# Fitting an antibody to the loops of a bacterial cytotoxin

How can one antibody surface cover exposed hydrophobic side chains while accommodating the acidic and basic groups beside them? That is the problem posed by a loop-rich site on a colicin E3/pyocin S6 family cytotoxin from Actinomycetes. All structures and binding effects described here are computed predictions, not measurements.

Target sequence: MVWSPIPEDCFLRNLRQIYKYGERRWVSEDGKRIYTWDGEHGGEVEVYDKRGRHLGVVHPFSRALIKPAVRGRSIDV

Starting antibody Fv: VH: EVKLQESGPSLVKPSQTLSLTCSVTGDVDPEDLYSWIRQFPGNRLEYMGFVMEGNNANYNPSLKSRISITRDTSKNQYYLDLNSVTTEDTAVYYCANTLGEYWGQGTTVTVSS VL: DIELTQSPATLSVTPGNSVSISCRASQSVQYSGGVNMLFWYQQKSHESPRLLIKYANQLLSGIPSRFSGSGSGTDFTLSINSVETEDLAVYFCQQSHRPPVTFGGGTKLEIK

The two are predicted to dock like this:
């Protein structure tokens, strides 16, 4: 399994990065969205709401929704 | 529903700066991104760029020395400045959300003496 | 840049017949999970482009089911089954896999 790095054209590079529980997270300007990078599956940007509920996977360049929310998936906020 | 409307001058002289505004109204998603696209005579479409958080923009490299795209999220307005225009910049200018779901009606800009 | 080449440049068709429009990318536009970042637009005279199909094969709500998309990687097809007179338009493909976003040169569909 190859860990994919964050692309140079990825929108995450324009967002505020934080660390929580030992992992990187990115926060939208209004604080309502949390993003994470998953490099294990070819590189995916996971999106969560401010309560940590999964909202889907978005494209790292265009931010287009490419996978829907996974029911029950969350992160600790 | 989201509505987009381009505004600005229809005639610009060569060597001047073309400045356009895209006004976005309706049920606006604050996470949505907005782009400028132009269409030349003969139908060819050219993606010009889009603007992200912090007024960071992704530009078509063919325009990178002449283009600036910015936003004012408090007004839901997006701005295009294209410097040093020539007659080859004559086109219909559109704004659209980057996903392509909503387009303005376009504004025709002619570059002529 | 990922170049998109559409063919043919122009089609003439009798209503009721079917057509296919090709879009070939110079590099793969396929992203994670097999998702193709390839989009099809319709543009009627004096109108803005209208998104028909996203991700190569997903028809947008409100678009007639006679439109369909297929293909993967570098080779894509827009199909119109049983063309209607209202389908007179120019059709464009577009990719957003890698910057800059690019469009195909367009295919003009004429009705006989």
């Amino acid at each position: 399994m190859v860990w994919s790095p964050i692309p140079e054209d990825c929108f995450l590079r324009n967002l505020r990065q934080i660390y929580k529980y030992g992992e990187r997270r990115w926060v939208s300007e209004d604080g309502k969205r949390i993003y994470t990078w998953d490099g294990e599956h070819g590189g995916e940007v996971e999106v969560y709401d401010k309560r940590g509920r999964h909202l889907g996977v978005v494209h790292p360049f265009s931010r287009a929704l490419i996978k829907p929310a996974v029911r029950g998936r969350s992160i600790d906020v | 529903e989201v509505k987009l409307q381009e505004s600005g001058p229809s005639l610009v002289k060569p060597s001047q700066t073309l400045s356009l505004t895209c006004s976005v109204t309706g049920d606006v998603d604050p996470e949505d991104l907005y782009s400028w696209i132009r269409q030349f005579p003969g139908n060819r479409l050219e993606y010009m760029g889009f603007v992200m958080e912090g007024n960071n923009a992704n530009y078509n490299p063919s325009l990178k020395s002449r283009i600036s795209i910015t936003r004012d999220t408090s007004k839901n307005q997006y701005y295009l400045d294209l410097n040093s225009v020539t007659t080859e910049d004559t086109a219909v200018y559109y704004c659209a959300n980057t996903l392509g779901e909503y387009w303005g009606q376009g504004t025709t800009v002619t570059v002529s003496s | 840049d990922i170049e998109l080449t559409q063919s043919p440049a122009t089609l003439s068709v009798t209503p009721g017949n079917s057509v296919s429009i090709s879009c070939r990318a110079s590099q793969s536009v396929q992203y994670s999970g097999g998702v193709n970042m390839l989009f099809w637009y319709q543009q009627k005279s004096h109108e803005s482009p209208r998104l028909l199909i996203k991700y190569a094969n997903q028809l947008l709500s409100g678009i007639p089911s006679r439109f369909s998309g297929s293909g993967s990687g570098t080779d894509f097809t827009l199909s119109i089954n049983s063309v209607e007179t209202e389908d007179l338009a120019v059709y464009f493909c577009q990719q957003s896999h890698r910057p800059p976003v690019t469009f195909g040169g367009g295919t003009k569909l004429e009705i006989k």

Antibody residues carry H: for the heavy chain or L: for the light chain and are numbered sequentially along each. Unprefixed residues belong to the target. Each step modifies the template, meaning the best design so far.

## Around R63, G42 and F61

Step 1 makes the replacement H:L33Y in CDR-H1, where leucine rests against R63. The score is essentially unchanged, and the template stays. Tyrosine keeps that contact, hydrogen-bonds to R63 and reaches F11. Elsewhere, H:N58 meets F61 and L:M37 meets I66, while L:Y55 leaves A64. Extra contacts need not add up to a benefit.

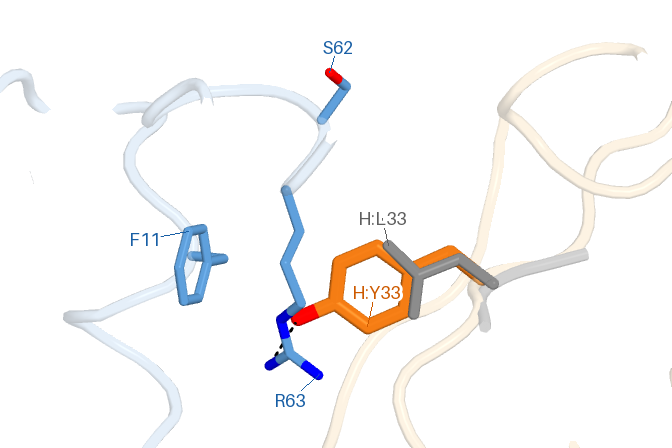
H:L33Y beside F11, S62 and R63, with the old side chain gray, the new one orange and target residues blue. Each close-up shows one of several predicted models, with close polar atoms joined by dashes; only those that persist from model to model count as bonds in the text.

Step 2 tries L:S32Y in CDR-L1, where serine only grazes H41 and G43. Predicted binding is about the same, so serine remains. The ring lies against G42, which has no side chain and probably offers little surface to bury.

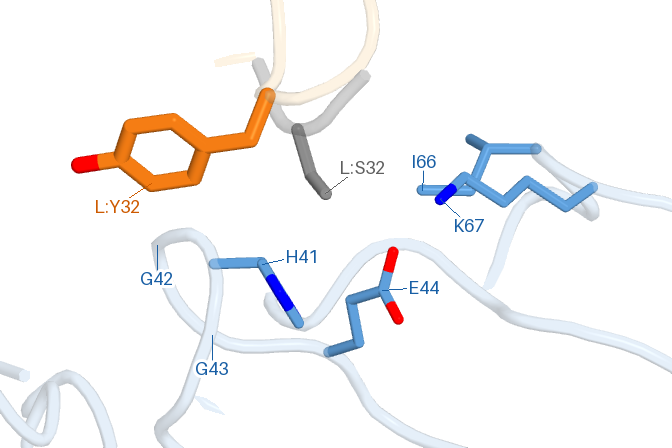
L:S32Y beside H41, G42, G43 and E44.

In step 3, H:F50I replaces a CDR-H2 phenylalanine that leans on F61. The variant is comparable by the score and is not adopted. Isoleucine makes no lasting target contact, suggesting that this template can do without the aromatic pairing.

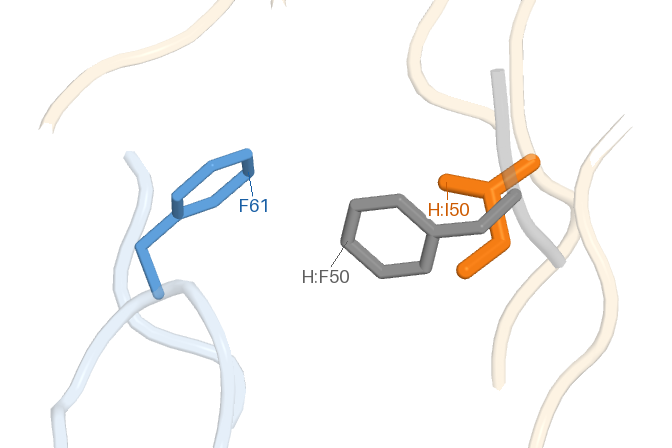
H:F50I with target residue F61.

Step 4 returns to the serine near H41 and G43 with L:S32E. Predicted binding hardly moves, and the template stands. Glutamate settles against G42 as tyrosine does, so this position appears to tolerate quite different chemistries.

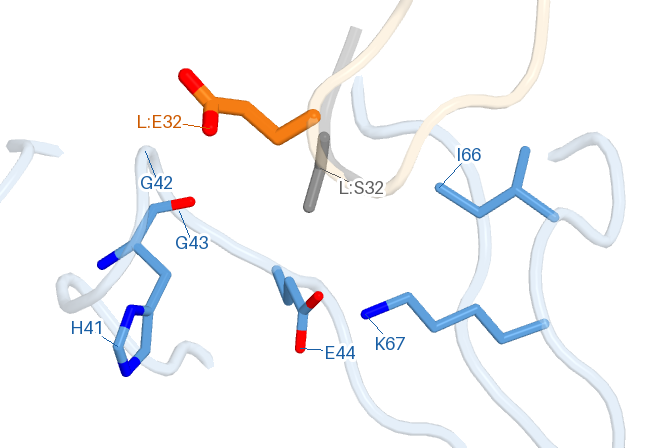
L:S32E near H41, G42, G43 and K67.

## The H59 surface and the F11–N14 patch

Step 5 introduces L:M37Y in CDR-L1, where methionine contacts H59. The variant is predicted to bind more weakly and is dropped. No reliable bound arrangement emerges, so it is only a guess that a rigid ring fits poorly where a flexible chain sits.

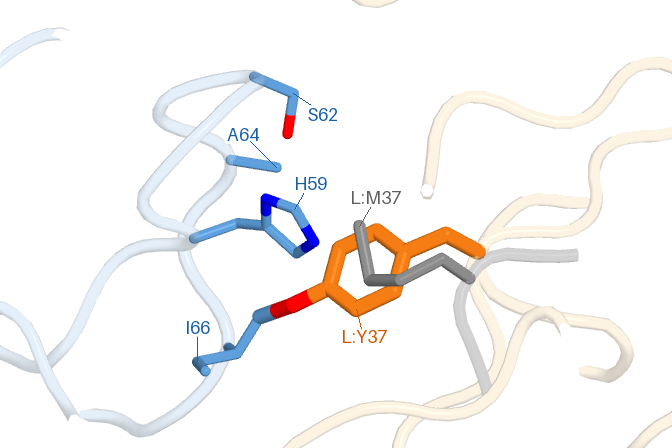
L:M37Y among H59, S62, A64 and I66.

Step 6 makes H:M52L in CDR-H2, at a methionine touching F11. This design is predicted to bind more tightly and becomes the template. Leucine lies against N14 instead, and H:N58 gains contact with F61. The shorter, branched side chain may help the loop seat itself.

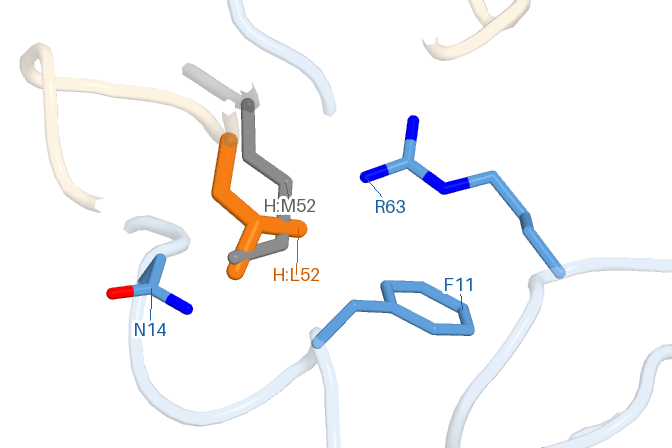
H:M52L near F11, N14 and R63.

## The R63 region and the aromatic contacts

Step 7 combines H:L33V, H:E53L, L:Y55H and L:P99G. In the template, H:L33 touches R63, while H:E53 forms a salt bridge with it and contacts N14, L15 and E29. L:Y55 meets A64 and I66 and hydrogen-bonds to the L65 backbone, and L:P99 rests on D9 and F61.

The combination is inferior by the score and is discarded. Valine still touches R63, and glycine makes a backbone hydrogen bond to D9, but leucine retains only E29 and histidine scarcely reaches the target. H:E31 also loses R33 and Y35, and H:N56 loses its packing against N14. The missing salt bridge is one plausible cause among several.

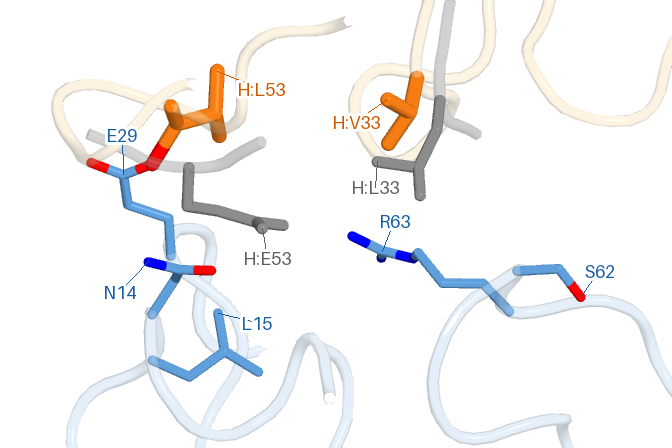
H:E53L and H:L33V with N14, L15, E29 and R63.

Step 8 brings together H:L33P, H:N58H, L:Y31F and L:H97V. The original heavy-chain residues touch R63 and F61, respectively. L:Y31 hydrogen-bonds to the G43 backbone and lies against H59, P60 and I66, while L:H97 brushes H59 and F61.

Predicted binding is far weaker, so the template is kept. There is no trustworthy bound structure to inspect. Proline could distort CDR-H1, and phenylalanine lacks tyrosine's hydrogen-bonding hydroxyl, but neither can be singled out.

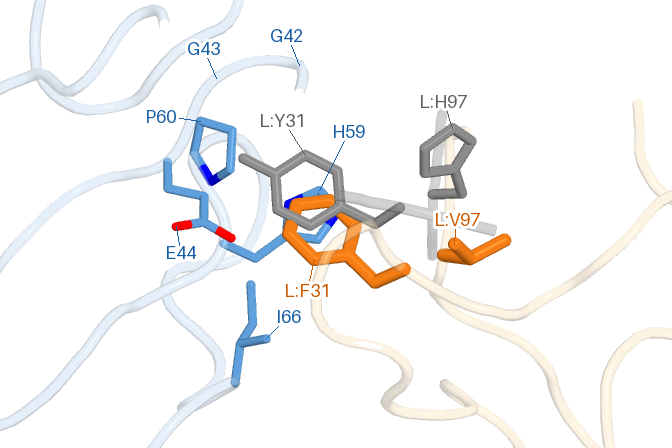
L:Y31F and L:H97V near G43, H59, P60 and I66.

Step 9 tests H:E53N alone, at the CDR-H2 glutamate that pairs with R63 and touches N14, L15 and E29. It is far inferior by the score and is set aside. The complex cannot be modelled confidently, but asparagine, like leucine earlier, lacks the charge for a salt bridge, which likely matters here.

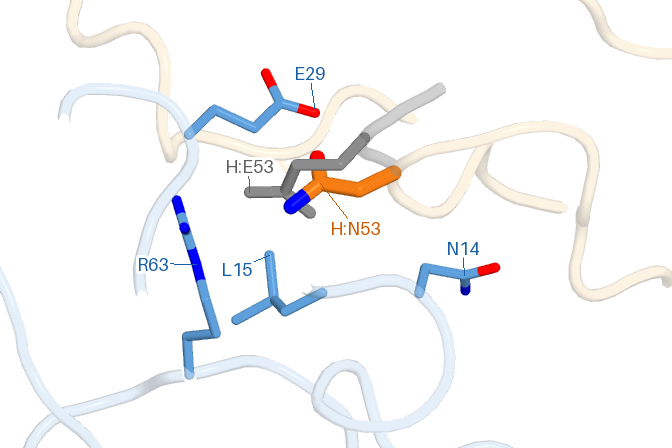
H:E53N beside N14, L15, E29 and R63.

Step 10 repeats H:F50I at the ring touching F61, now with H:L52 nearby. This time the variant is predicted to bind more weakly, and phenylalanine stays. Isoleucine again holds no stable contact, but H:N58 also loses F61, and H:E31 loses its Y35 hydrogen bond and R63 salt bridge. The newer template may depend more on this ring for its seating.

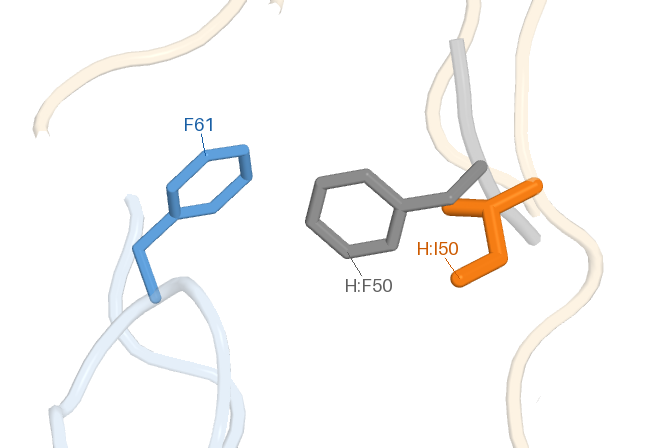
H:F50I shown with F61.

Step 11 applies H:L33R, H:N56T, L:S32G and L:V101M. Beforehand, H:L33 touches R63, H:N56 packs against and hydrogen-bonds to N14, and L:V101 contacts F61. In this template, L:S32 touches G42 and hydrogen-bonds to E44 and the H41 backbone.

The result is predicted to bind far more weakly and is rejected. Threonine preserves the N14 hydrogen bond, but glycine has no steady contact, methionine merely skims S62, and H:N58 loses F61. The new arginine sits close to R63, so repulsion may compound the lost packing.

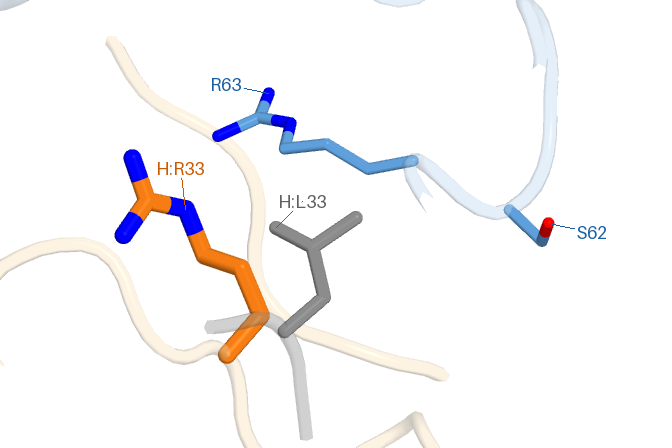
H:L33R next to S62 and R63.

## CDR-L3 and CDR-H2 around F61 and S62

Step 12 places L:S96I in CDR-L3, where serine makes only glancing contact with H59, F61 and S62. Superior by the score, this becomes the template. Isoleucine packs against S62, and neighbouring L:H97 gains a backbone hydrogen bond to H59. The larger side chain probably fills spare room and steadies the loop.

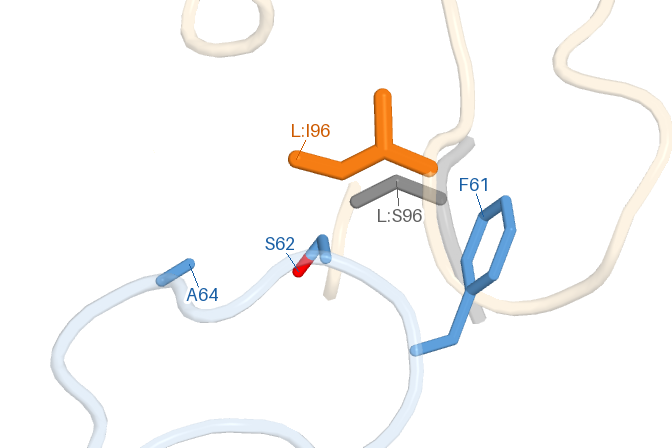
L:S96I beside F61, S62 and A64.

In step 13, H:N58G replaces the CDR-H2 asparagine resting on F61. Binding is predicted to be much weaker, so the template holds. Glycine keeps no regular contact with the target, and its flexibility may also loosen the loop.

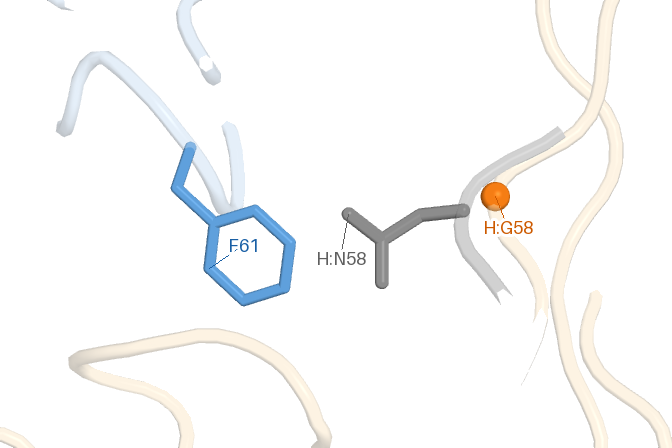
H:N58G with F61.

Step 14 combines H:L52E, L:G33D, L:I96S and L:H97L. The existing residues respectively touch N14, graze K67, rest on S62 and hydrogen-bond to H59. The design is far inferior by the score and goes no further. Its bound position is uncertain. Undoing step 12 plausibly contributes, as might removing histidine's polar ring or placing a charge where leucine packs.

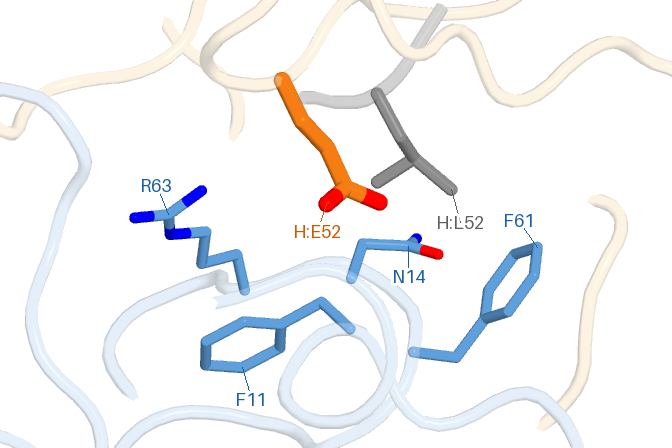
H:L52E among F11, N14, F61 and R63.

## Across the site, from Y35 to the G42 loop

Step 15 makes H:E31L, H:L33I, H:F50Y and L:Y31V. Although close to acidic D30, H:E31 packs against R33, hydrogen-bonds to Y35, and holds R63 through a salt bridge and a backbone hydrogen bond. H:L33 touches R63, H:F50 touches F61, and L:Y31 spans G43, H59, P60 and I66.

This variant is predicted to bind far more weakly and is not kept. H:I33 and H:Y50 retain their partners, but H:L31 loses the salt bridge and the Y35 bond, L:V31 reaches only I66, and H:N58 leaves F61. The losses at H:E31 and L:Y31 are likely contributors, though neither is tested alone.

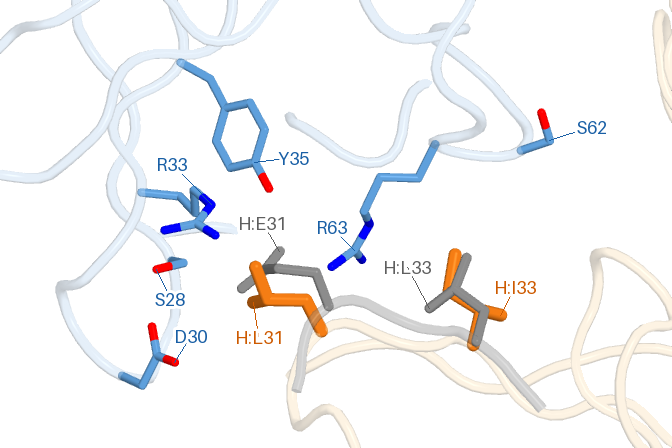
H:E31L and H:L33I with D30, R33, Y35 and R63.

Step 16 combines H:N58H, H:L99T, L:S32Y and L:G34T. H:N58 contacts F61, and H:L99 in CDR-H3 contacts A64. L:S32 lightly brushes H41, G43, E44 and I66, while L:G34 has no consistent partner.

The design is predicted to bind more tightly and becomes the template. Histidine keeps F61, packs against D9 and hydrogen-bonds to the D9 backbone. H:T99 retains A64, L:Y32 meets G42, and L:T34 grazes I66 and K67, while L:Y55 loses A64. Histidine's added reach is an attractive explanation, but the credit belongs to the group.

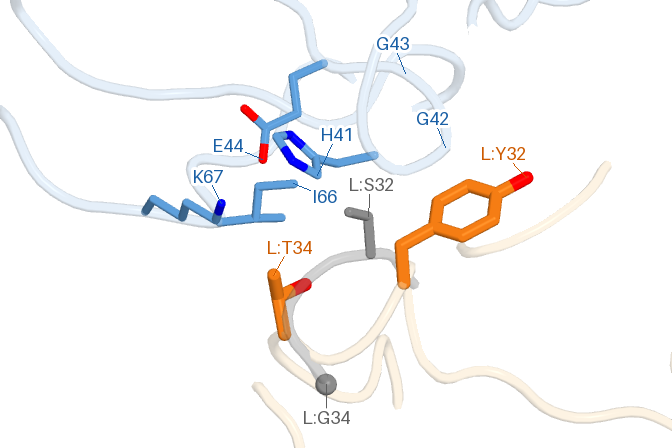
L:S32Y and L:G34T near G42, I66 and K67.

## The whole interface

The best design comes from step 16 and carries H:M52L, H:N58H, H:L99T, L:S32Y, L:G34T and L:S96I. It is far superior to the start by the score, and its interface is modelled with confidence.

Final sequence: VH: EVKLQESGPSLVKPSQTLSLTCSVTGDVDPEDLYSWIRQFPGNRLEYMGFVLEGNNAHYNPSLKSRISITRDTSKNQYYLDLNSVTTEDTAVYYCANTTGEYWGQGTTVTVSS VL: DIELTQSPATLSVTPGNSVSISCRASQSVQYYGTVNMLFWYQQKSHESPRLLIKYANQLLSGIPSRFSGSGSGTDFTLSINSVETEDLAVYFCQQIHRPPVTFGGGTKLEIK

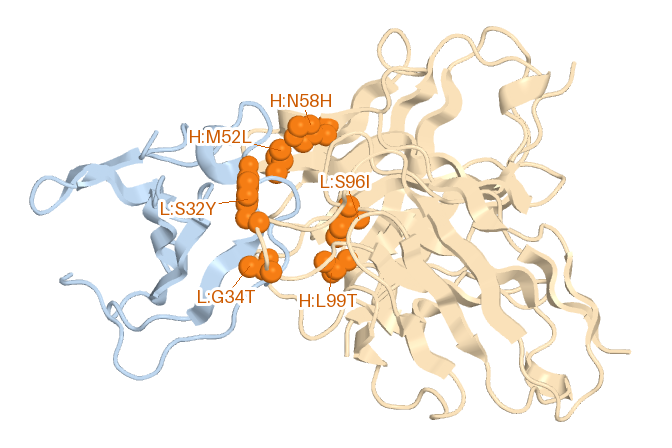
The final complex, with the target pale blue, the binder pale orange and side chains that differ from the start as orange spheres.

The predictions favor acidic side chains at H:E31 and H:E53 to pair with R63, with an uncharged neighbour at H:L33. Around F61, they favor the rings of H:F50 and H:H58, accompanied by L:P99 and L:V101. Branched hydrophobic residues at H:L52 and L:I96 have the clearest individual support. Near H59, the preferred set is flexible L:M37 with hydrogen-bonding L:Y31 and L:H97, although the evidence for those two, as for H:E31, comes from grouped replacements.

The position facing G42, now L:Y32, is comparatively permissive. Elsewhere, the predictions argue against neutralizing the partners of R63, placing a positive charge beside it, putting tyrosine at L:M37, or trimming the side chains that surround F61.